# Side-chain replacements in a minibinder against a halobacterial protein

The target was the Halobacterial output domain-containing protein of Natronococcus pandeyae.

Target sequence: MSPKSKPTAERHQFQFATDTADPTVALAEAIASVTDRDPLDLPPLYETVDTIAFGRLVSSSDDVTISFEVDGLDVLVDGTGKIVVAGQ

Starting binder sequence: SEDELIDEVLEEIKKLIEDKNPDKYLKEIIYFLLRVAKENPAKAKEVAKLLKNLLKKYKGNDSKFSKLEKFLIAVNSFPPEEIKKIFKEFEKLQ

Structure prediction before any mutation:
Amino acid sequence: MSPKSKPTAERHQFQFATDTADPTVALAEAIASVTDRDPLDLPPLYETVDTIAFGRLVSSSDDVTISFEVDGLDVLVDGTGKIVVAGQ
Amino acid sequence: SEDELIDEVLEEIKKLIEDKNPDKYLKEIIYFLLRVAKENPAKAKEVAKLLKNLLKKYKGNDSKFSKLEKFLIAVNSFPPEEIKKIFKEFEKLQ
Repeated sequence: MSPKSKPTAERHQFQFATDTADPTVALAEAIASVTDRDPLDLPPLYETVDTIAFGRLVSSSDDVTISFEVDGLDVLVDGTGKIVVAGQ
Repeated sequence: SEDELIDEVLEEIKKLIEDKNPDKYLKEIIYFLLRVAKENPAKAKEVAKLLKNLLKKYKGNDSKFSKLEKFLIAVNSFPPEEIKKIFKEFEKLQ
């Protein structure tokens, strides 16, 4: 019972309040949660994601959906405040 | 010089956080650190590190520290040229 590899990594879903929470802060918290790290100990997110553009896009419409990869994680964020993180 | 005095005070605050109990002057320490970072963007990374260490000491004790934690996450997540804007938004919430 020792498979060569584990199944696809579990998908973690988060929700932030679009009218009161910063999407970039919420993204950092989600990544930290999935990687079991303190959010204040993450590498600076702006070095790997254009966090200004990210926040503007997510805030621009409920209908926007953004997907990308950061630090080996697959991330999906939409304008309703949903964040899905999956991966290594 | 004023810059050297700021550095000396930051070093004393670092020692207070690491080696002593800052409880008596906590509010004054936080406000001073925030003002230093707002007025001296080149020192913002050092200030954020001090605030992070302070927050770790008091994490979970007060909802006010939850707001400070989110502020520090923002400082870490946005490029340095955005720091004044981030401080401005944090001041609105106080």

All structures and binding outcomes here came from computer predictions, and none was measured.

Design 1. The binder was altered by K70L and P79Q, and its predicted grip was greatly loosened. Lys70, in helix 4, had rested on the target's Val25 and formed a salt bridge with Glu29, which leucine cannot do. Loop residue Pro79 had lain against the target's Tyr46 and Ile52. The variant could not be placed reliably, and the starting binder remained the working design.

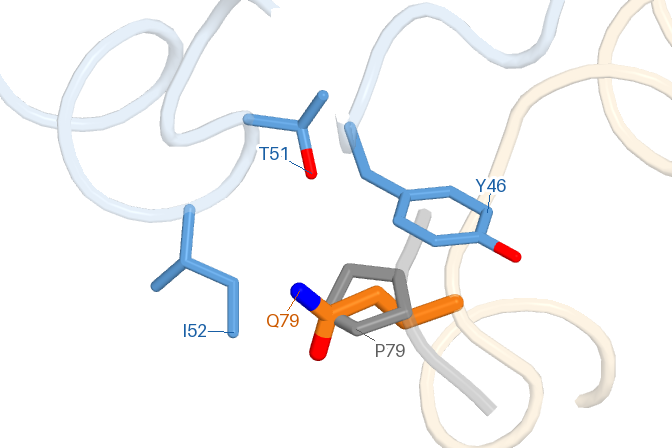
P79Q near the target's Tyr46, Thr51 and Ile52, with the old side chain gray, the new one orange and target residues blue. The close-ups each come from a single predicted structure, whose polar contacts are dashed; the text follows the consensus of the predictions, so the two can differ.

Design 2. When K70I and F78W were introduced, the predicted complex was much weaker. Isoleucine removed the charge facing the target's Glu29, while tryptophan enlarged a loop residue already fitted against the target's Asp22, Thr24, Thr51 and Ile52. Either could have been responsible, and no dependable structure emerged. Both were dropped.

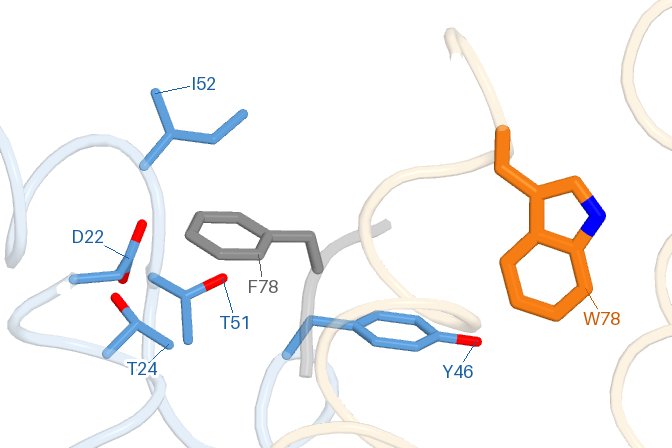
F78W, laid onto the earlier design's pose, with the target's Asp22, Thr24, Tyr46, Thr51 and Ile52.

Design 3. On the computed evidence, K59H with F78W was a large loss for binding. The binding mode was again uncertain. Lys59, in a loop, had only grazed the target's Asp38, so suspicion fell on an oversized Trp78, although it was never tried alone. Neither replacement was kept.

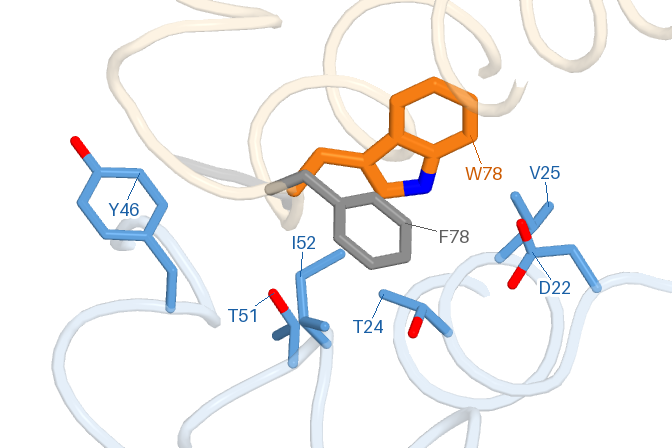
F78W among the target's Asp22, Thr24, Val25, Tyr46, Thr51 and Ile52.

Design 4. Introduced into the working design, A44R and L72F produced a gain in predicted binding. In helix 3, Ala44 had made no lasting contact, whereas the longer arginine just reached the target's Tyr46. In helix 4, Phe72 covered the target's Leu40, as leucine had. Lys52 lost its hydrogen bond to the target's Leu40 backbone, and Lys56 its salt bridge to Asp41, so the contacts did not readily explain the gain. Both replacements were carried forward.

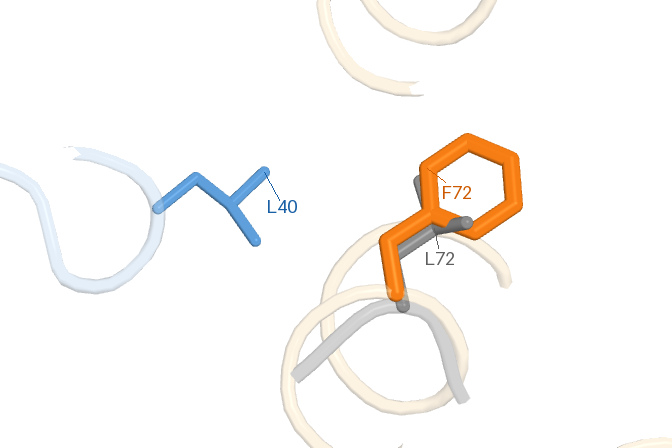
L72F beside the target's Leu40.

Design 5. In predicted binding, the F78M and I86K variant was improved. Flexible methionine traded the phenylalanine's close packing for light contact with the target's Tyr46, Thr51 and Ile52. In helix 5, where Ile86 had lacked a steady partner, lysine formed a salt bridge with the target's Asp22. Arg44 also settled against the target's Pro44 and paired with Glu47. Better charge matching may have outweighed the lost packing, and this became the working design.

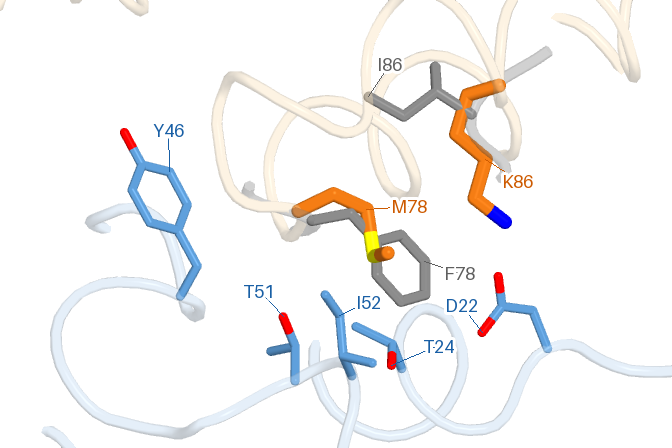
F78M and I86K with the target's Asp22, Thr24, Tyr46, Thr51 and Ile52.

Design 6. For the R44K and S77N variant, the computed result was a loss in binding relative to the working design. Lysine kept the salt bridge to the target's Glu47 but left Pro44, perhaps for want of arginine's broad, flat tip. In helix 4, Asn77 hydrogen-bonded to the target's Leu45 backbone, while Ser77's backbone bond to Tyr46 disappeared. Lys86 also parted from the target's Asp22. The pair was set aside.

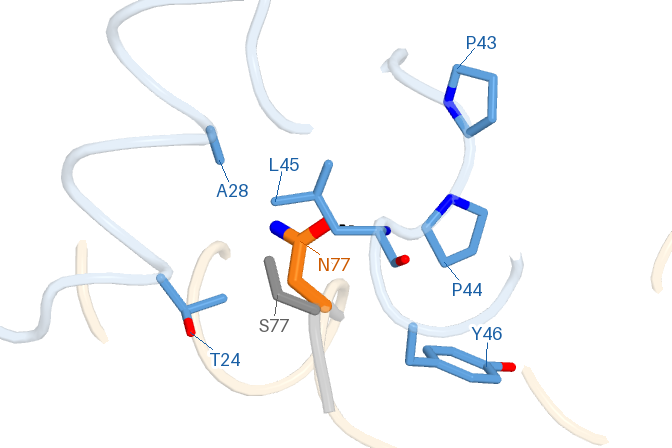
S77N near the target's Thr24, Ala28, Pro44, Leu45 and Tyr46.

Design 7. The binder received L55E and K70R, and its modelled hold on the target slackened sharply. Leu55, in helix 3, had brushed the target's Leu40, and glutamate brought negative charge toward an acidic stretch. Arginine preserved the charge opposite the target's Glu29 but changed the shape. Without a trustworthy structure, neither could be singled out, and both were discarded.

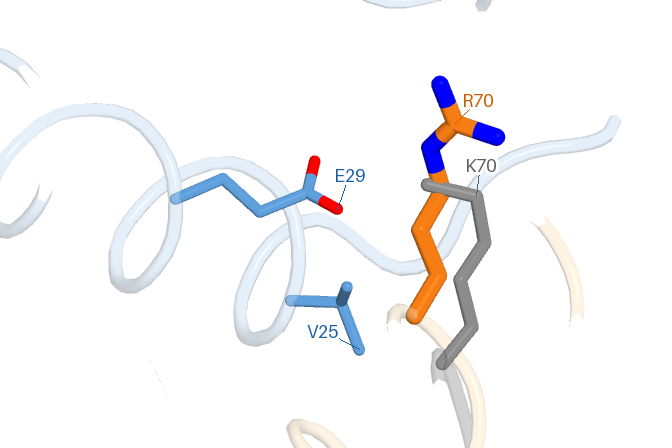
K70R beside the target's Val25 and Glu29.

Design 8. With P79Q and E82Q in place, the predicted complex was about as tight as before. Gln79 retained proline's contacts with the target's Tyr46 and Ile52 and added hydrogen bonds involving Thr51 and the Ile52 backbone. Gln82, in helix 5, stayed against the target's Ile52 and bonded to Thr51, but Ser77 lost its own bond to that threonine. The working design was unchanged. Glutamine's being tolerated at 79 pointed to K70L as the likelier problem in design 1.

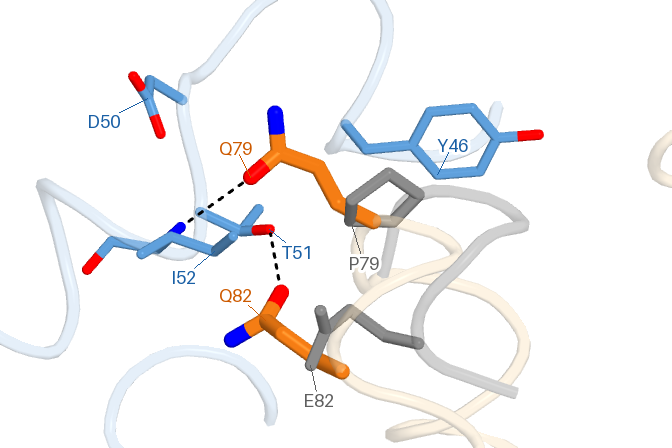
P79Q and E82Q with the target's Tyr46, Asp50, Thr51 and Ile52.

Design 9. As modelled, K52N with S77L was a heavy loss for binding. Lys52, in helix 3, had lain along the target's Asp38 and paired with Asp41, a job for which asparagine is short and uncharged. Leucine added hydrophobic bulk where Ser77 had sat close to the target's Leu45 and Tyr46. No convincing arrangement was found, and neither replacement was retained.

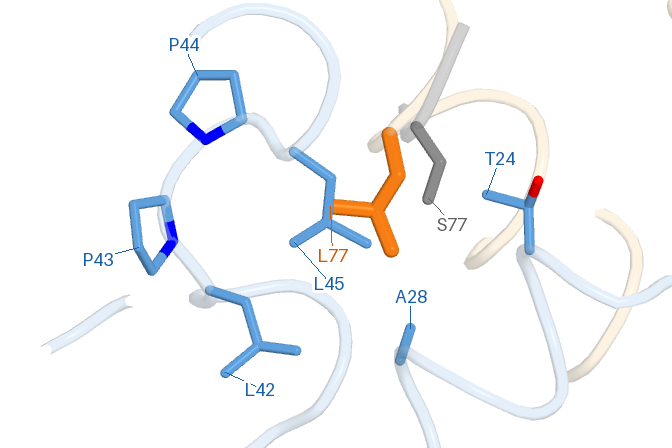
S77L among the target's Thr24, Ala28, Leu42, Pro43, Pro44 and Leu45.

Design 10. Placed in the working design, F72L and I73G produced a large drop in predicted binding. Ile73, in helix 4, had fitted against the target's Val25, Glu29 and Pro39. Glycine offered only a backbone hydrogen bond to the target's Leu40, which Leu72 now scarcely reached. The binder shifted, breaking the salt bridges of Arg44 and Lys52, and a new one from Lys45 to the target's Asp41 did not make up for it. The variant was dropped.

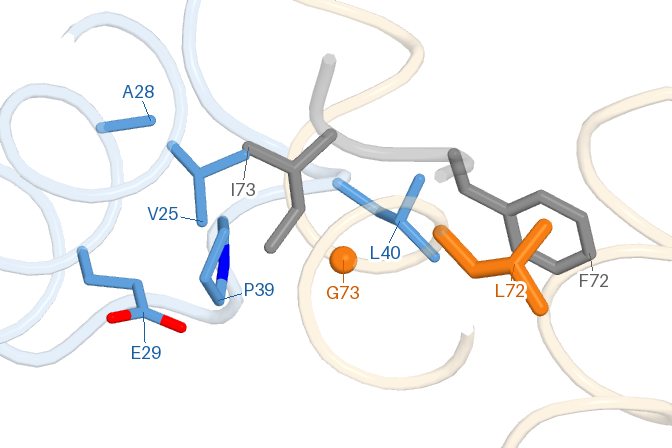
I73G and F72L with the target's Val25, Ala28, Glu29, Pro39 and Leu40.

Design 11. In computed binding, the L55Y and P79E variant was severely impaired. Tyr55 made fuller contact with the target's Leu40, and Glu79 stayed against Tyr46 and Ile52 while gaining a backbone hydrogen bond with Thr51. However, Arg44 lost its salt bridge to the target's Glu47. An added acid near the target's Glu47 and Asp50 may have been unfavorable, but the tyrosine could not be cleared. Neither was kept.

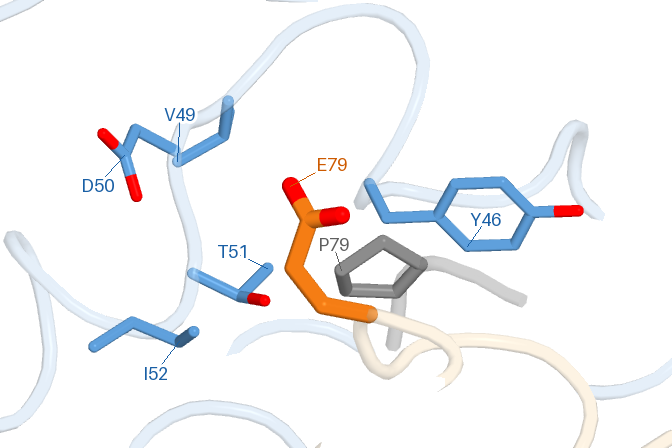
P79E near the target's Tyr46, Val49, Asp50, Thr51 and Ile52.

Design 12. Predicted binding of the F72L and E82Q variant was roughly level with the working design, which stayed in place. Leu72 still covered the target's Leu40, while Gln82 only skimmed Ile52. Since leucine served here, the missing Ile73 side chain was the probable cause of the loss in design 10.

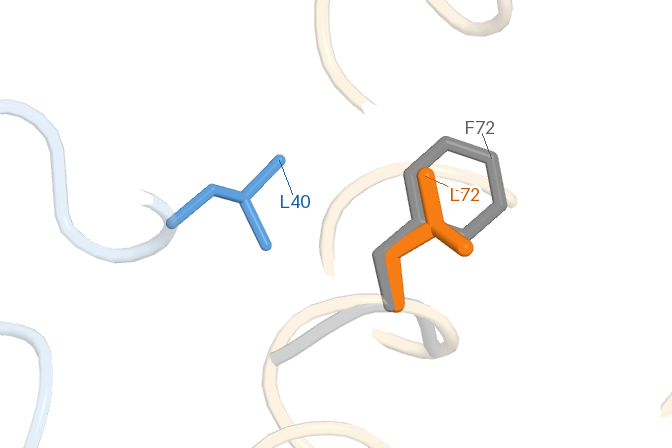
F72L beside the target's Leu40.

Design 13. The binder was changed by R44D and A74I, and its predicted grip became far looser. Aspartate put a negative charge where arginine had paired with the target's Glu47. In helix 4, branched isoleucine replaced an alanine lying just within reach of the target's Asp22 and Val25. Repulsion and crowding were both plausible, but the structure was too uncertain to tell. Both replacements were rejected.

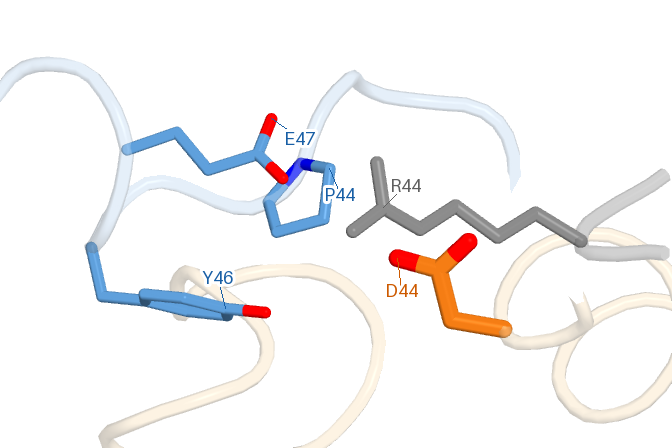
R44D, laid onto the earlier design's pose, with the target's Pro44, Tyr46 and Glu47.

Design 14. When A74L and M78F were introduced, the modelled complex was much weaker, with no well-defined binding mode. Both residues had touched the target only lightly. Leucine and phenylalanine may together have put too much hydrophobic bulk near the target's Asp22. The working design kept Ala74 and Met78.

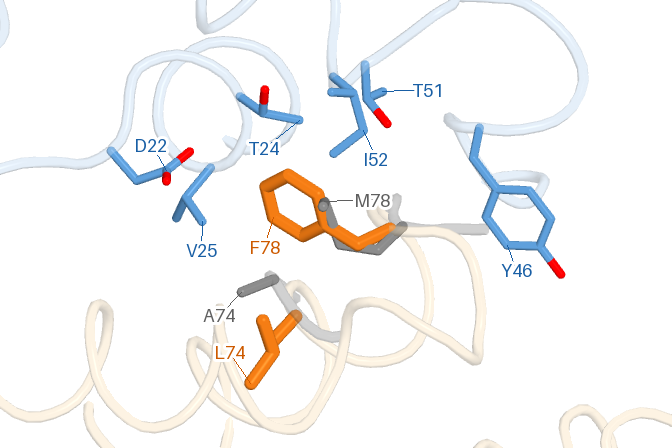
M78F and A74L with the target's Asp22, Thr24, Val25, Tyr46, Thr51 and Ile52.

Design 15. By prediction, A74Q with S77N was a gain for binding. Unlike alanine, Gln74 lay firmly against the target's Asp22 and Val25 and hydrogen-bonded to the aspartate, while Lys86 lost its salt bridge there. Asn77 again bonded to the target's Leu45 backbone. Both were carried forward. This suggested that R44K had been the burden in design 6, or that asparagine's value depended on its neighbors.

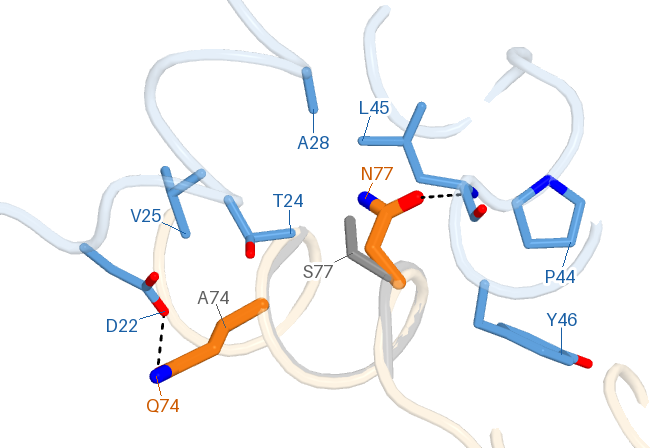
S77N and A74Q with the target's Asp22, Thr24, Val25, Pro44, Leu45 and Tyr46.

Design 16. Added to the working design, A48G and I73F produced a steep fall in predicted binding. Ala48, in helix 3, had lightly met the target's Leu40 and Asp41, and glycine tends to destabilize helices. Phenylalanine may have overfilled Ile73's place among the target's Val25, Glu29, Pro39 and Leu40. The variant could not be positioned with confidence and was dropped.

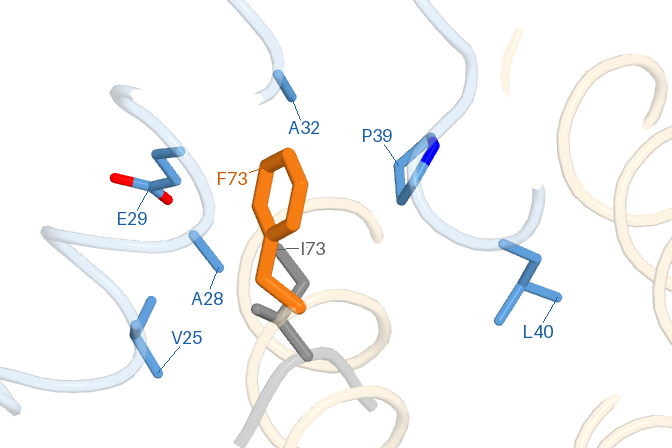
I73F among the target's Val25, Ala28, Glu29, Ala32, Pro39 and Leu40.

Design 17. In modelled binding, the A48Y and M78F variant was badly impaired. Tyr48 only grazed the target's Leu40 despite its size. Phe78 recovered its original packing against the target's Asp22, Thr24, Thr51 and Ile52, but Arg44 came away from Pro44 and Glu47. Closer packing at one spot had apparently cost more elsewhere, and neither replacement was kept.

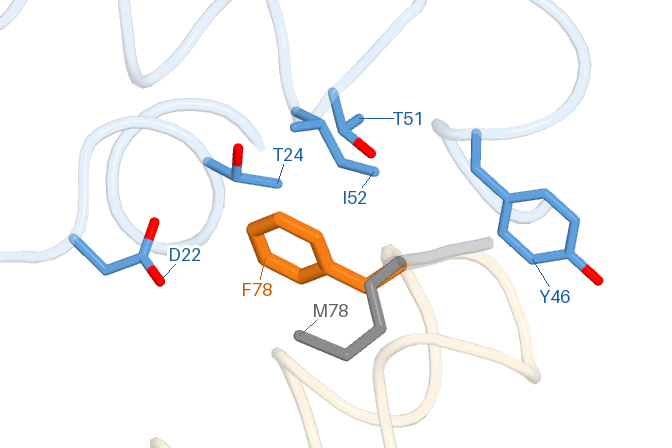
M78F with the target's Asp22, Thr24, Tyr46, Thr51 and Ile52.

Design 18. For the F72I and Q74G variant, the predicted result was a gain in binding over the working design. Ile72 maintained the hydrophobic contact with the target's Leu40. Gly74 gave up the hydrogen bond to the target's Asp22, yet Lys70 regained the target's Val25, and Met78 settled against Thr24 and Thr51. Smaller side chains may have let helix 4 and its adjoining loop sit closer. Both were carried forward.

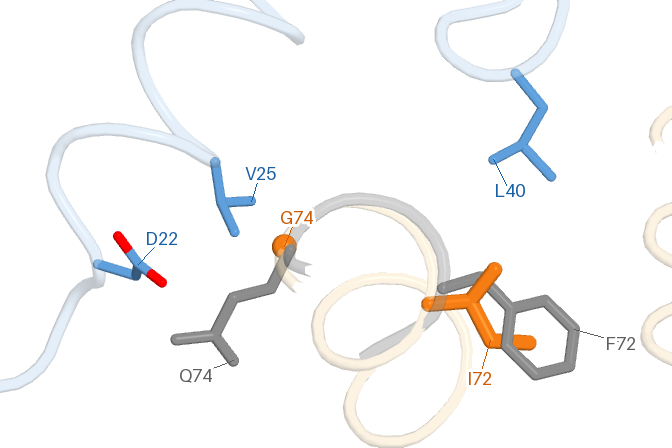
Q74G and F72I with the target's Asp22, Val25 and Leu40.

Design 19. The binder was altered by K52N and P80Y, and its computed grip was greatly weakened. Asn52 touched the target's Leu40 and bonded to its backbone, but the salt bridge to Asp41 was gone. At the start of helix 5, Pro80 had leaned on the target's Tyr46, whereas tyrosine found no stable partner. Arg44 also lost a hydrogen bond to that target residue. Both replacements were discarded.

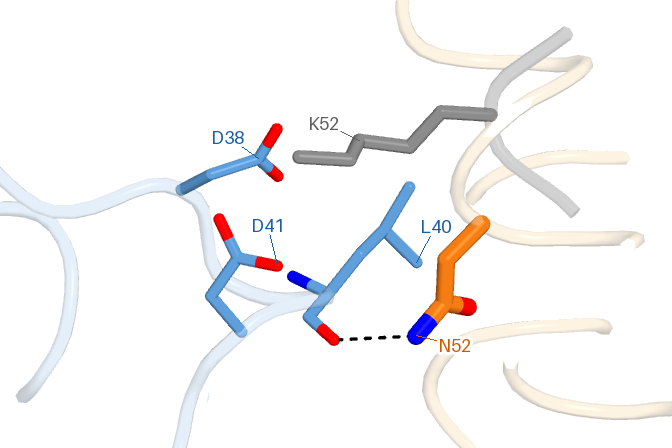
K52N near the target's Asp38, Leu40 and Asp41.

The best binder overall was design 18, which carried A44R, L72I, A74G, S77N, F78M and I86K. It had a confidently modelled interface and was predicted to bind far better than the starting binder.

Final binder sequence: SEDELIDEVLEEIKKLIEDKNPDKYLKEIIYFLLRVAKENPAKRKEVAKLLKNLLKKYKGNDSKFSKLEKFIIGVNNMPPEEIKKKFKEFEKLQ

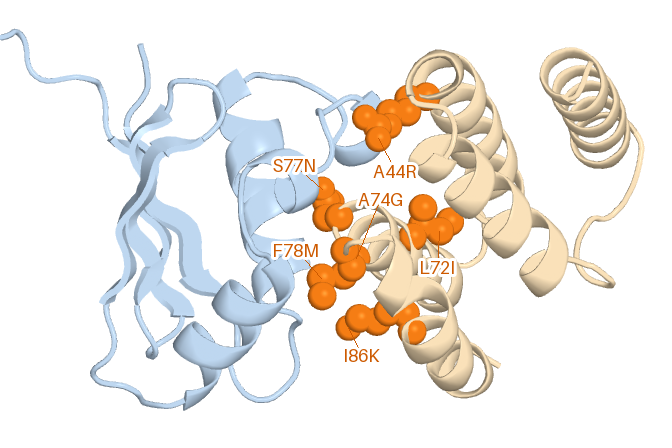
The whole final complex, with the target pale blue, the binder pale orange and side chains that differ from the start shown as orange spheres.

Because replacements came in pairs, the lessons for individual positions were inferences. The predictions favored positive charges facing the target's acids: binder Arg44 at Glu47, Lys52 at Asp41 and Lys70 at Glu29. Arg44 and Lys70 seemed to need shape as well as charge. Lys86 was retained, but its salt bridge came and went.

Between those charges, the predictions favored moderately sized hydrophobic groups: binder Ile73 against the target's Val25 and Pro39, and Ala48 and Ile72 against Leu40, with leucine or phenylalanine also workable at 72. Binder position 74 accepted glycine, alanine or polar glutamine, and 77 accepted serine or asparagine beside the target's Leu45. Flexible Met78, Pro79, Pro80 and Glu82 together covered the target's Thr24, Tyr46, Thr51 and Ile52, with glutamine tolerated at 79 and 82.

The predictions argued against new acids at binder positions 44, 55 and 79, removing the lysine at 52 or 70, and greatly resizing 48 or 73. They also disfavored variants with bulky hydrophobic side chains at 55, 74, 77 or 80, or an aromatic ring in place of Met78.